Fitting a nanobody to the helices and loops of a DUF6966 protein

The site on this target, a DUF6966 domain-containing protein from Xanthomonadaceae, posed a mixed chemical problem. Its helices exposed leucine and tyrosine beside charged side chains, while its glycine-rich loops offered mostly backbone. A binder had to cover the greasy patches without stranding polar groups that had been hydrogen-bonded to water. All structures and outcomes here came from computer prediction, and none was tested experimentally.

The target sequence was: MESMRELEEVLRRLVTLLSDPEAKQWRKRVEKYVGQIASGNVSGTSDFLAMYQGGMGSFLDLQGSSVDSHQELSSLRDRAYNLAREVVK

The starting nanobody was: QVQLVESGGGLVRTGGSLRLSCAASGSVSSDSFFKWYRQAPGLQREWIATILSRRVTVYASSVEGRFTGSRENEETVYLYLNNLEPEDTAVYYCEVRNYRSAAGYWGQGTQVTVSS

Co-folded model of the target and the binder:
């Protein structure tokens, strides 16, 4: 499916932006989901989407190390959310 | 440097609807996420929504399907509250944090009261 291929590509790029030590817990969760998607397994989608739950200190509160990486991080989180939501439909 | 003002709260009956607004005075970058929280009497503040972009909002499960967030522009967001229940009674707050700011900015809140 085109959306599954795009989701994998977006998730792999997202992993590269989660390289800082404070992002390790989030990076591990995204890496797990990438592996599942790459093998055609969508059963981890709800667990991935659960990363988006919460306020202060949550995944969506994480900031990039530079202006450019922060802008890309924000864009990738938005895109990954939309693509993953399409998977669970 | 940024002040937030929530508005649009009020008293409504069960099943009613309200639109909450959050308006920022000062500069808010377009890549900042506005968040909505609420606090009922005697409870801790509960996160309920994060507006990722003009068209994408993430919701807490307790409000998904009933509440809709939107962003009018860089300084103003809305939260549409539909099919309100008495459990939705709370003070509603918004928060935003600009890139590299030490802390988020908060409003004073707007009261929503849902009567049976």
């Amino acid at each position: 499916m085109e959306s599954m291929r795009e989701l994998e590509e977006v998730l792999r790029r997202l992993v590269t932006l989660l390289s800082d030590p404070e992002a390790k817990q989030w990076r591990k969760r995204v890496e797990k989901y990438v592996g599942q998607i790459a093998s055609g397994n969508v059963s981890g989608t709800s667990d991935f989407l659960a990363m988006y739950q919460g306020g202060m200190g949550s995944f969506l509160d994480l900031q990039g190390s530079s202006v450019d990486s922060h802008q890309e991080l924000s864009s990738l989180r938005d895109r990954a959310y939309n693509l993953a939501r399409e998977v669970v439909k | 440097q940024v002040q937030l003002v929530e508005s649009g709260g009020g008293l409504v009956r069960t099943g009613g609807s309200l639109r909450l607004s959050c308006a920022a005075s000062g500069s808010v970058s377009s890549d900042s996420f506005f968040k909505w929280y609420r606090q009922a009497p005697g409870l801790q503040r509960e996160w309920i929504a994060t507006i990722l972009s003009r068209r994408v909002t993430v919701y807490a499960s307790s409000v998904e399907g009933r509440f809709t967030g939107s962003r009018e522009n860089e300084e103003t967001v809305y939260l549409y509250l539909n099919n309100l229940e008495p459990e939705d009674t709370a003070v509603y707050y918004c928060e935003v944090r600009n890139y590299r700011s030490a802390a988020g900015y908060w409003g004073q809140g707007t009261q929503v009261t849902v009567s049976s």

Numbering ran sequentially along each chain, without an antibody numbering scheme. Each step made replacements in the binder and was compared with the template, the best design up to that point.

Step 1 replaced F with V at position 33 in CDR1 and T with V at position 50 in CDR2. The pair was predicted to weaken binding greatly. F33 had rested against the target's L60, S74 and R77, and T50 against L60, but the variant could not be placed reliably. Valine has less reach than phenylalanine and lacks threonine's hydroxyl, so either loss could have mattered.

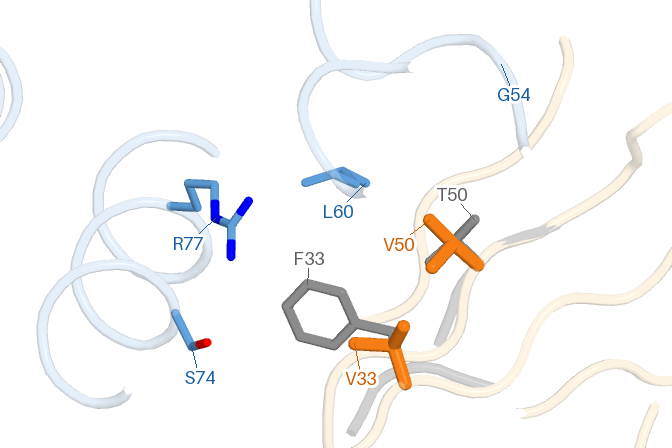
F to V at 33 and T to V at 50, overlaid on the template's pose near L60, S74 and R77, with old side chains gray, new ones orange and target residues blue. Only one of the repeated predictions is pictured each time, with dashes for its possible hydrogen bonds; some don't hold up in repeat predictions, and the text doesn't count them.

Step 2 changed N to T at position 98 in CDR3. This was predicted to strengthen binding, and the variant became the template. N98 had only grazed the target's Q63, whereas T98 hydrogen-bonded to it through its own backbone. The branched threonine may therefore have helped indirectly, by favoring a suitable loop shape.

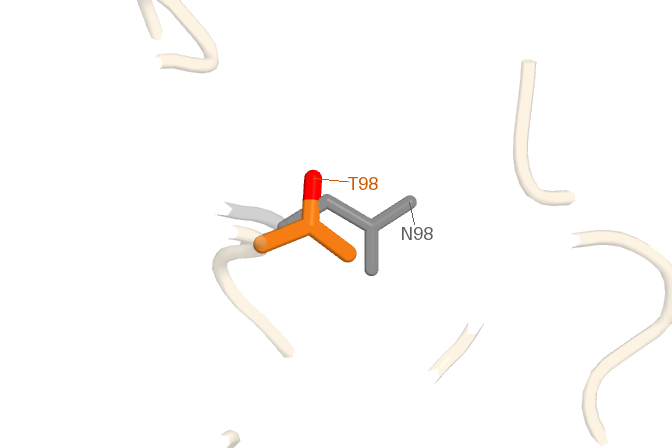
N to T at 98, with no target residue near enough to be drawn.

Step 3 combined L to I at position 52 in CDR2 with R to Q at position 97 in CDR3. Predicted binding fell sharply, and the variant was dropped. L52 had lain against the target's Y52, L60 and D78, while R97 only brushed D61 and Q63 in this template. With no trustworthy pose for the variant, the cause could have been isoleucine's different branching, the loss of positive charge near D61, or both.

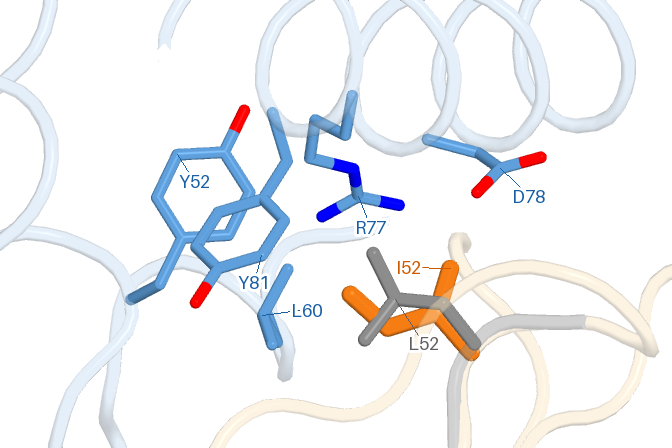
L to I at 52, overlaid on the template's pose near the target's Y52, L60 and D78.

Step 4 changed R to Y at position 100 and A to P at position 102, both in CDR3. Much weaker binding was predicted. R100 had hydrogen-bonded through its backbone to the target's Q63 and also to the backbone of S65, while A102 had no lasting contact. The new binding mode was uncertain. Tyrosine may have suited this polar loop poorly, or proline may have bent CDR3 out of register.

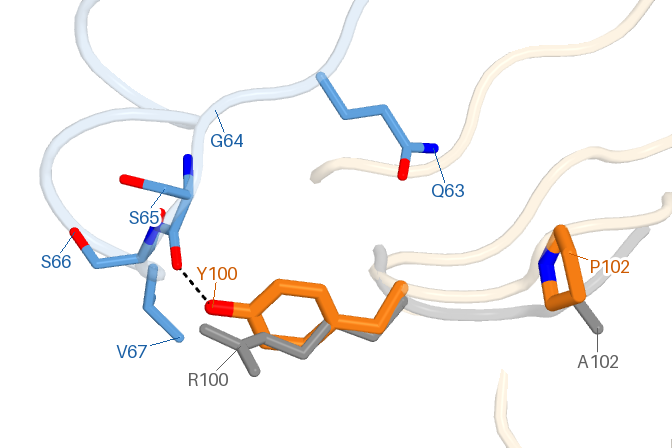
R to Y at 100 and A to P at 102, beside the target's Q63, G64 and S65.

In step 5, V became I at position 56 in CDR2. This single replacement was predicted to weaken binding severely. V56 had sat against the target's D78 and Y81, and isoleucine left no dependable pose. One inference was that extra hydrocarbon fitted badly beside a carboxylate, to which it could offer no hydrogen bond.

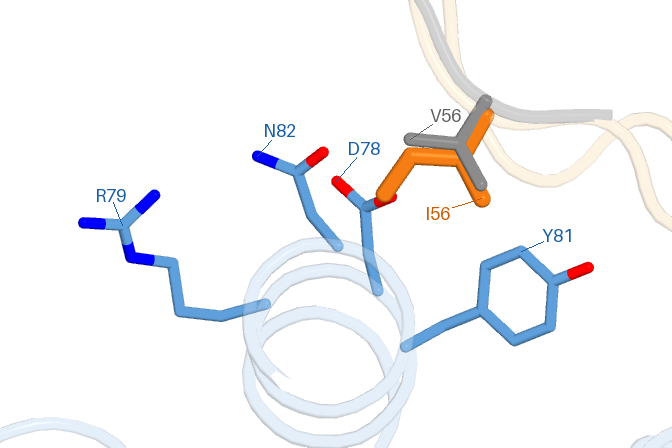
V to I at 56, overlaid on the template's pose near D78, Y81 and N82.

Step 6 paired T to F at position 50 with V to Y at position 56. The prediction was a large loss of binding. The original small side chains had met the target at L60 and at D78 and Y81, respectively. Aromatic rings plausibly crowded these places, though the modelled complex was too uncertain to show where.

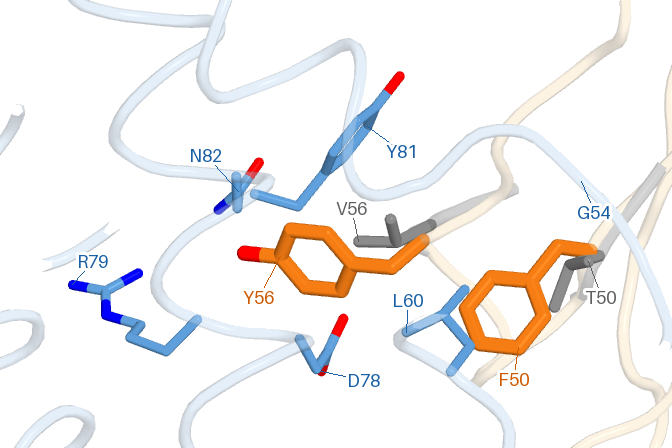
T to F at 50 and V to Y at 56, overlaid on the template's pose near L60, D78 and Y81.

Step 7 brought together V to L at position 56 and R to Y at position 100. Binding was again predicted to weaken greatly. No credible arrangement succeeded the contacts of V56 with the target's D78 and Y81, or of R100 with Q63 and S65. Leucine may have shared isoleucine's difficulty, but the tyrosine had also appeared in an unfavorable pair, so neither could be singled out.

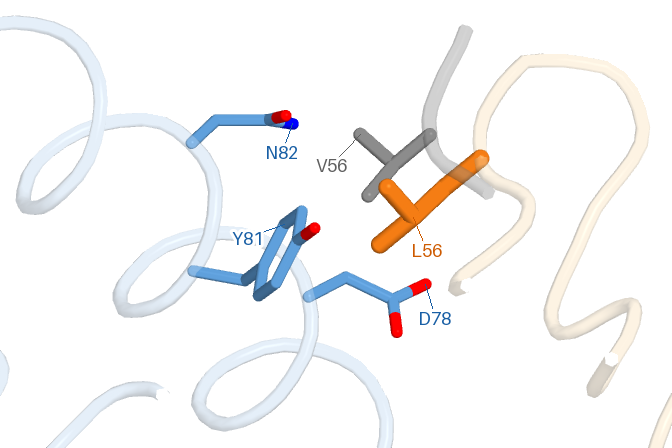
V to L at 56, beside the target's D78, Y81 and N82.

Step 8 changed K to Q at position 35 in CDR1 and V to Y at position 58 in CDR2. Together they were predicted to weaken binding substantially. K35 had touched the target's G55 and formed a salt bridge with D61, while V58 nestled against its Y52 and Y81. The variant found no convincing pose. Neutral glutamine could not preserve the ion pair, and tyrosine may have been too large for valine's place.

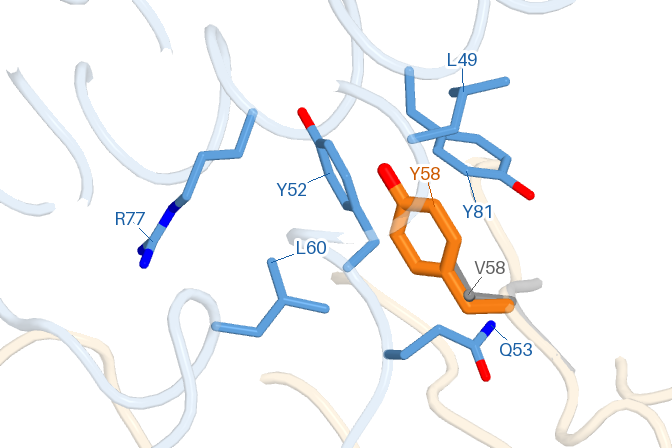
V to Y at 58, overlaid on the template's pose near the target's Y52 and Y81.

Step 9 replaced Y with S at position 59 in CDR2 and R with N at position 100. A steep drop in binding was predicted, and the template stayed. Y59 had used its backbone to bond to the target's Q53, as R100 had with Q63. Such bonds can survive a change of side chain, so they did not readily explain why the pose became unreliable. Losing R100's bond to S65 was one possibility.

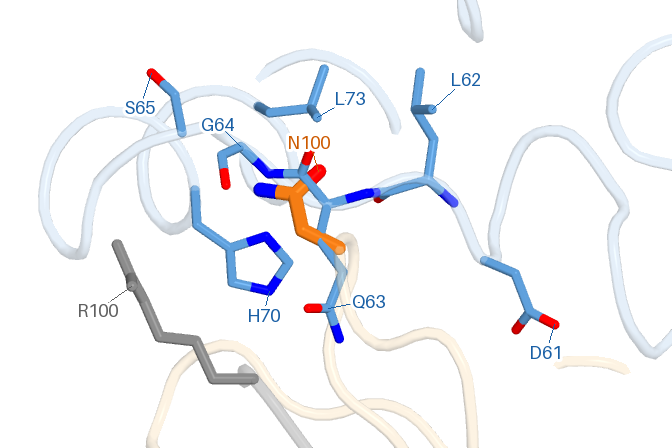
R to N at 100, overlaid on the template's pose near Q63, G64 and S65.

Step 10 changed V to N at position 56 and Y to F at position 99 in CDR3. The pair was predicted to strengthen binding greatly and was carried forward in the new template. Where valine had merely touched the target's D78, N56 hydrogen-bonded to both its side chain and its backbone, while lying against Y81 and N82. A compact amide seemed to suit this polar spot as the larger hydrocarbons had not.

F99 kept its ring against the target's Q63, S66, V67 and H70, but gave up the tyrosine's contact with G64 and its hydrogen bonds to the backbone of G64, S65 and S66. Elsewhere, the binder's F33 gained contact with R77, L52 with Y81, and R97 with the backbone of D61, while a salt bridge from the binder's E64 to the target's R85 disappeared. Neither replacement was tried alone, so the credit belonged to the pair.

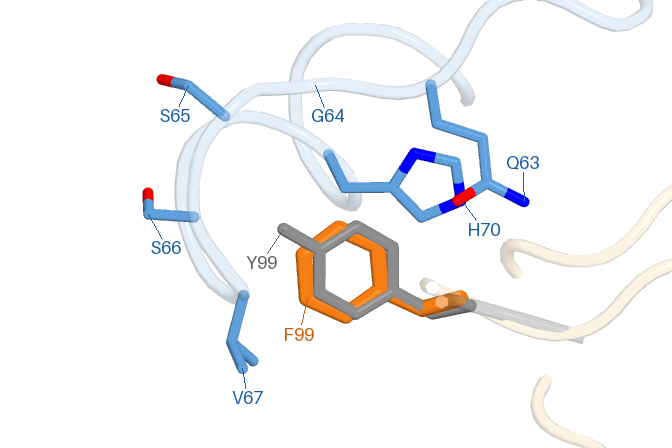
Y to F at 99, beside the target's Q63, S66, V67 and H70.

Step 11 changed D to N at position 31 in CDR1. Predicted binding hardly moved, and the template was retained. Both residues touched the target's Q71 and bonded to S74 through their backbone, suggesting that the charge mattered little. R100 lost its bond to the target's S65 at no evident cost, which cast doubt on that bond as the explanation for step 9.

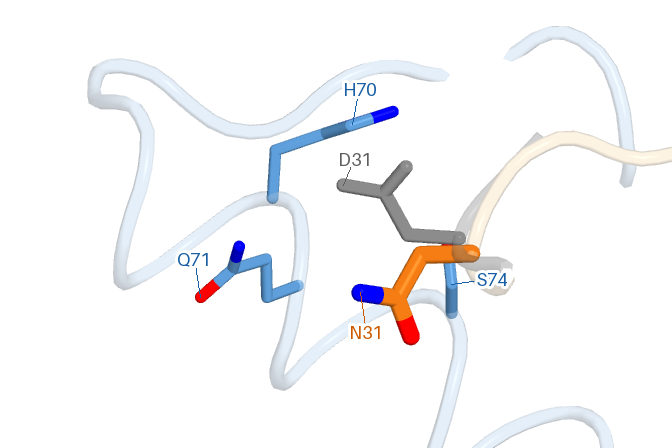
D to N at 31, beside the target's H70, Q71 and S74.

Step 12 combined L to Y at position 52 with Y to E at position 59. The result was predicted to weaken binding markedly. L52 had fitted among the target's Y52, L60, D78 and Y81, and Y59 had supplied the backbone bond to Q53. No reliable complex emerged. A ring may have overfilled leucine's place, or glutamate may have unsettled the end of CDR2.

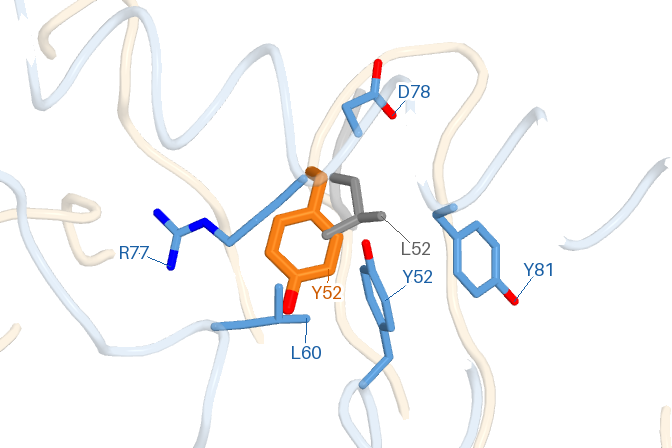
L to Y at 52, overlaid on the template's pose near the target's Y52, L60, D78 and Y81.

Step 13 made the L to I replacement at position 52 alone. Binding was predicted to stay about the same, and leucine was kept. Isoleucine met the same target residues, Y52, L60, D78 and Y81, so either aliphatic shape seemed acceptable. This pointed toward the removal of R97 as the trouble in step 3, although the template had changed since then.

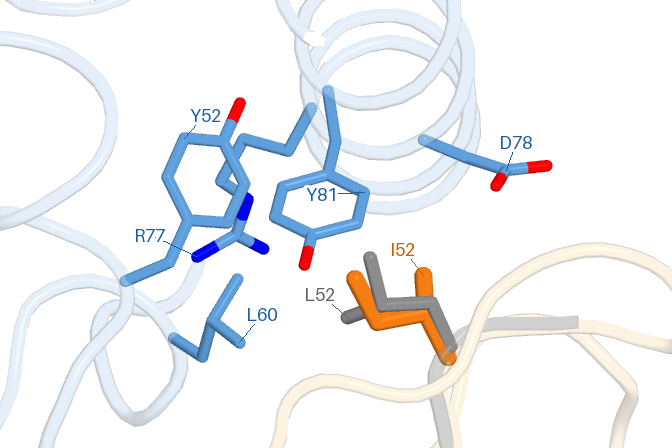
L to I at 52, beside the target's Y52, L60, D78 and Y81.

Step 14 changed D to T at position 31 and F to G at position 33. This was predicted to weaken binding, and the variant was set aside. T31 still touched the target's Q71 but lost the bond to S74, and glycine left the ring's contacts with L60, S74 and R77 vacant. The binder's N56 traded its packing on N82 and its bond to the D78 backbone for a hydrogen bond to N82. S53 settled against D78, and R97 lost its bond to the D61 backbone. The missing ring was a plausible cause, though not an isolated one.

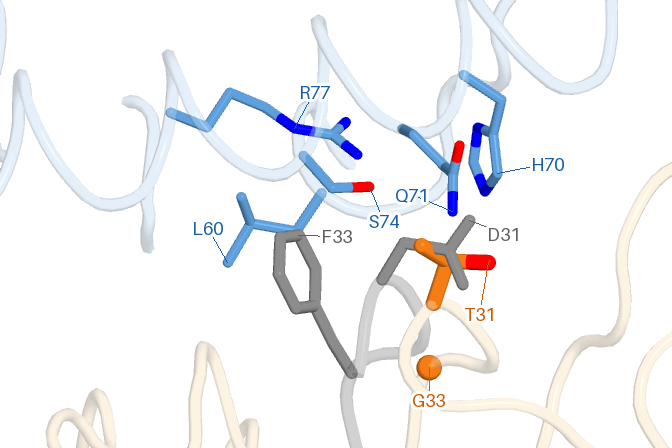
D to T at 31 and F to G at 33, beside the target's L60, Q71, S74 and R77.

In step 15, T became K at position 98. Predicted binding was essentially unchanged, so threonine stayed. K98 preserved the backbone bond to the target's Q63, and F99 picked up contact with G64. That such different side chains served equally well suggested a mainly backbone role for this position, with no special need for branching.

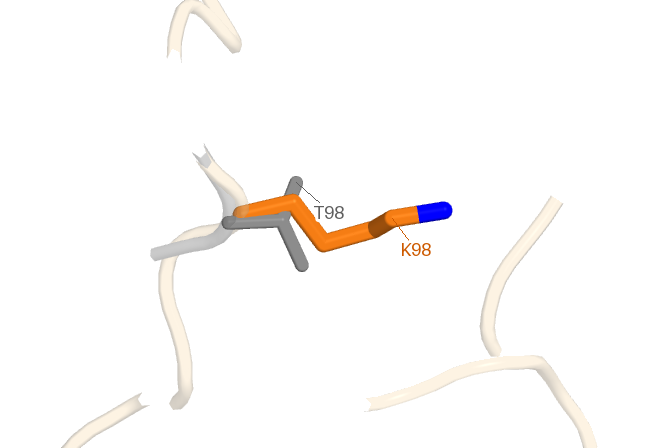
T to K at 98, with no target residue close enough to appear.

Step 16 replaced S with F at position 53 in CDR2. The predicted weakening of binding was large. S53 had hydrogen-bonded to the target's D78, and the variant had no well-defined pose. Phenylalanine removed the hydroxyl and probably pressed a bulky nonpolar ring toward the carboxylate.

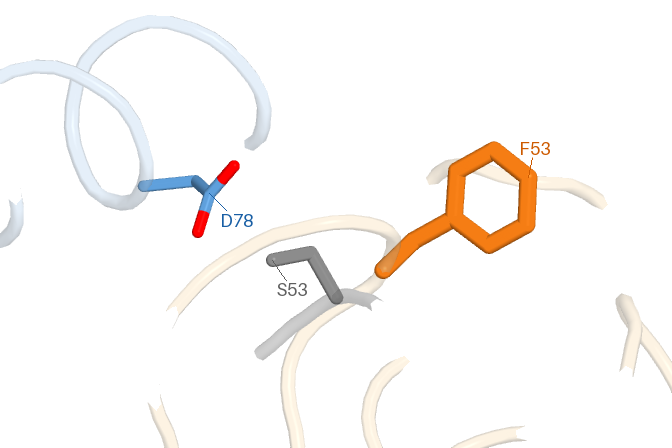
S to F at 53, overlaid on the template's pose near D78.

The best design overall was the template from step 10, carrying N56, T98 and F99. Its interface was modelled with confidence, and it was predicted to bind far more strongly than the starting nanobody.

Its sequence was: QVQLVESGGGLVRTGGSLRLSCAASGSVSSDSFFKWYRQAPGLQREWIATILSRRNTVYASSVEGRFTGSRENEETVYLYLNNLEPEDTAVYYCEVRTFRSAAGYWGQGTQVTVSS

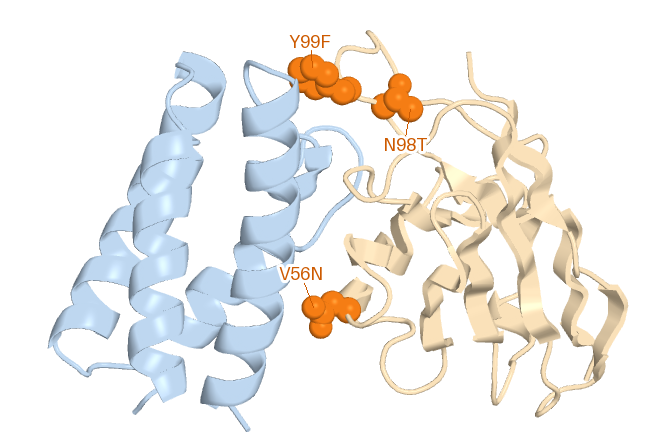
The whole final complex, with the target pale blue, the binder pale orange and side chains that differ from the start as orange spheres.

Taken together, the predictions favored small hydrogen-bonding side chains facing the target's D78, namely the binder's S53 and N56. Around the target's Y52, L60 and Y81, they favored a ring at binder position 33, leucine or isoleucine at 52, and compact residues at 50 and 58. K35 and R97 supplied positive charge to the target's D61, an aromatic ring at 99 covered V67 and H70, and the backbone at 59, 98 and 100 bonded to Q53 and Q63. The framework's Y37 and W47, never varied, lay against the target loop around G55.

The predictions argued most directly against added nonpolar bulk beside D78. On the less certain evidence of paired replacements, they also disfavored shrinking F33, placing rings at 50, 52 or 58, neutralizing K35 or R97, and replacing Y59 or R100.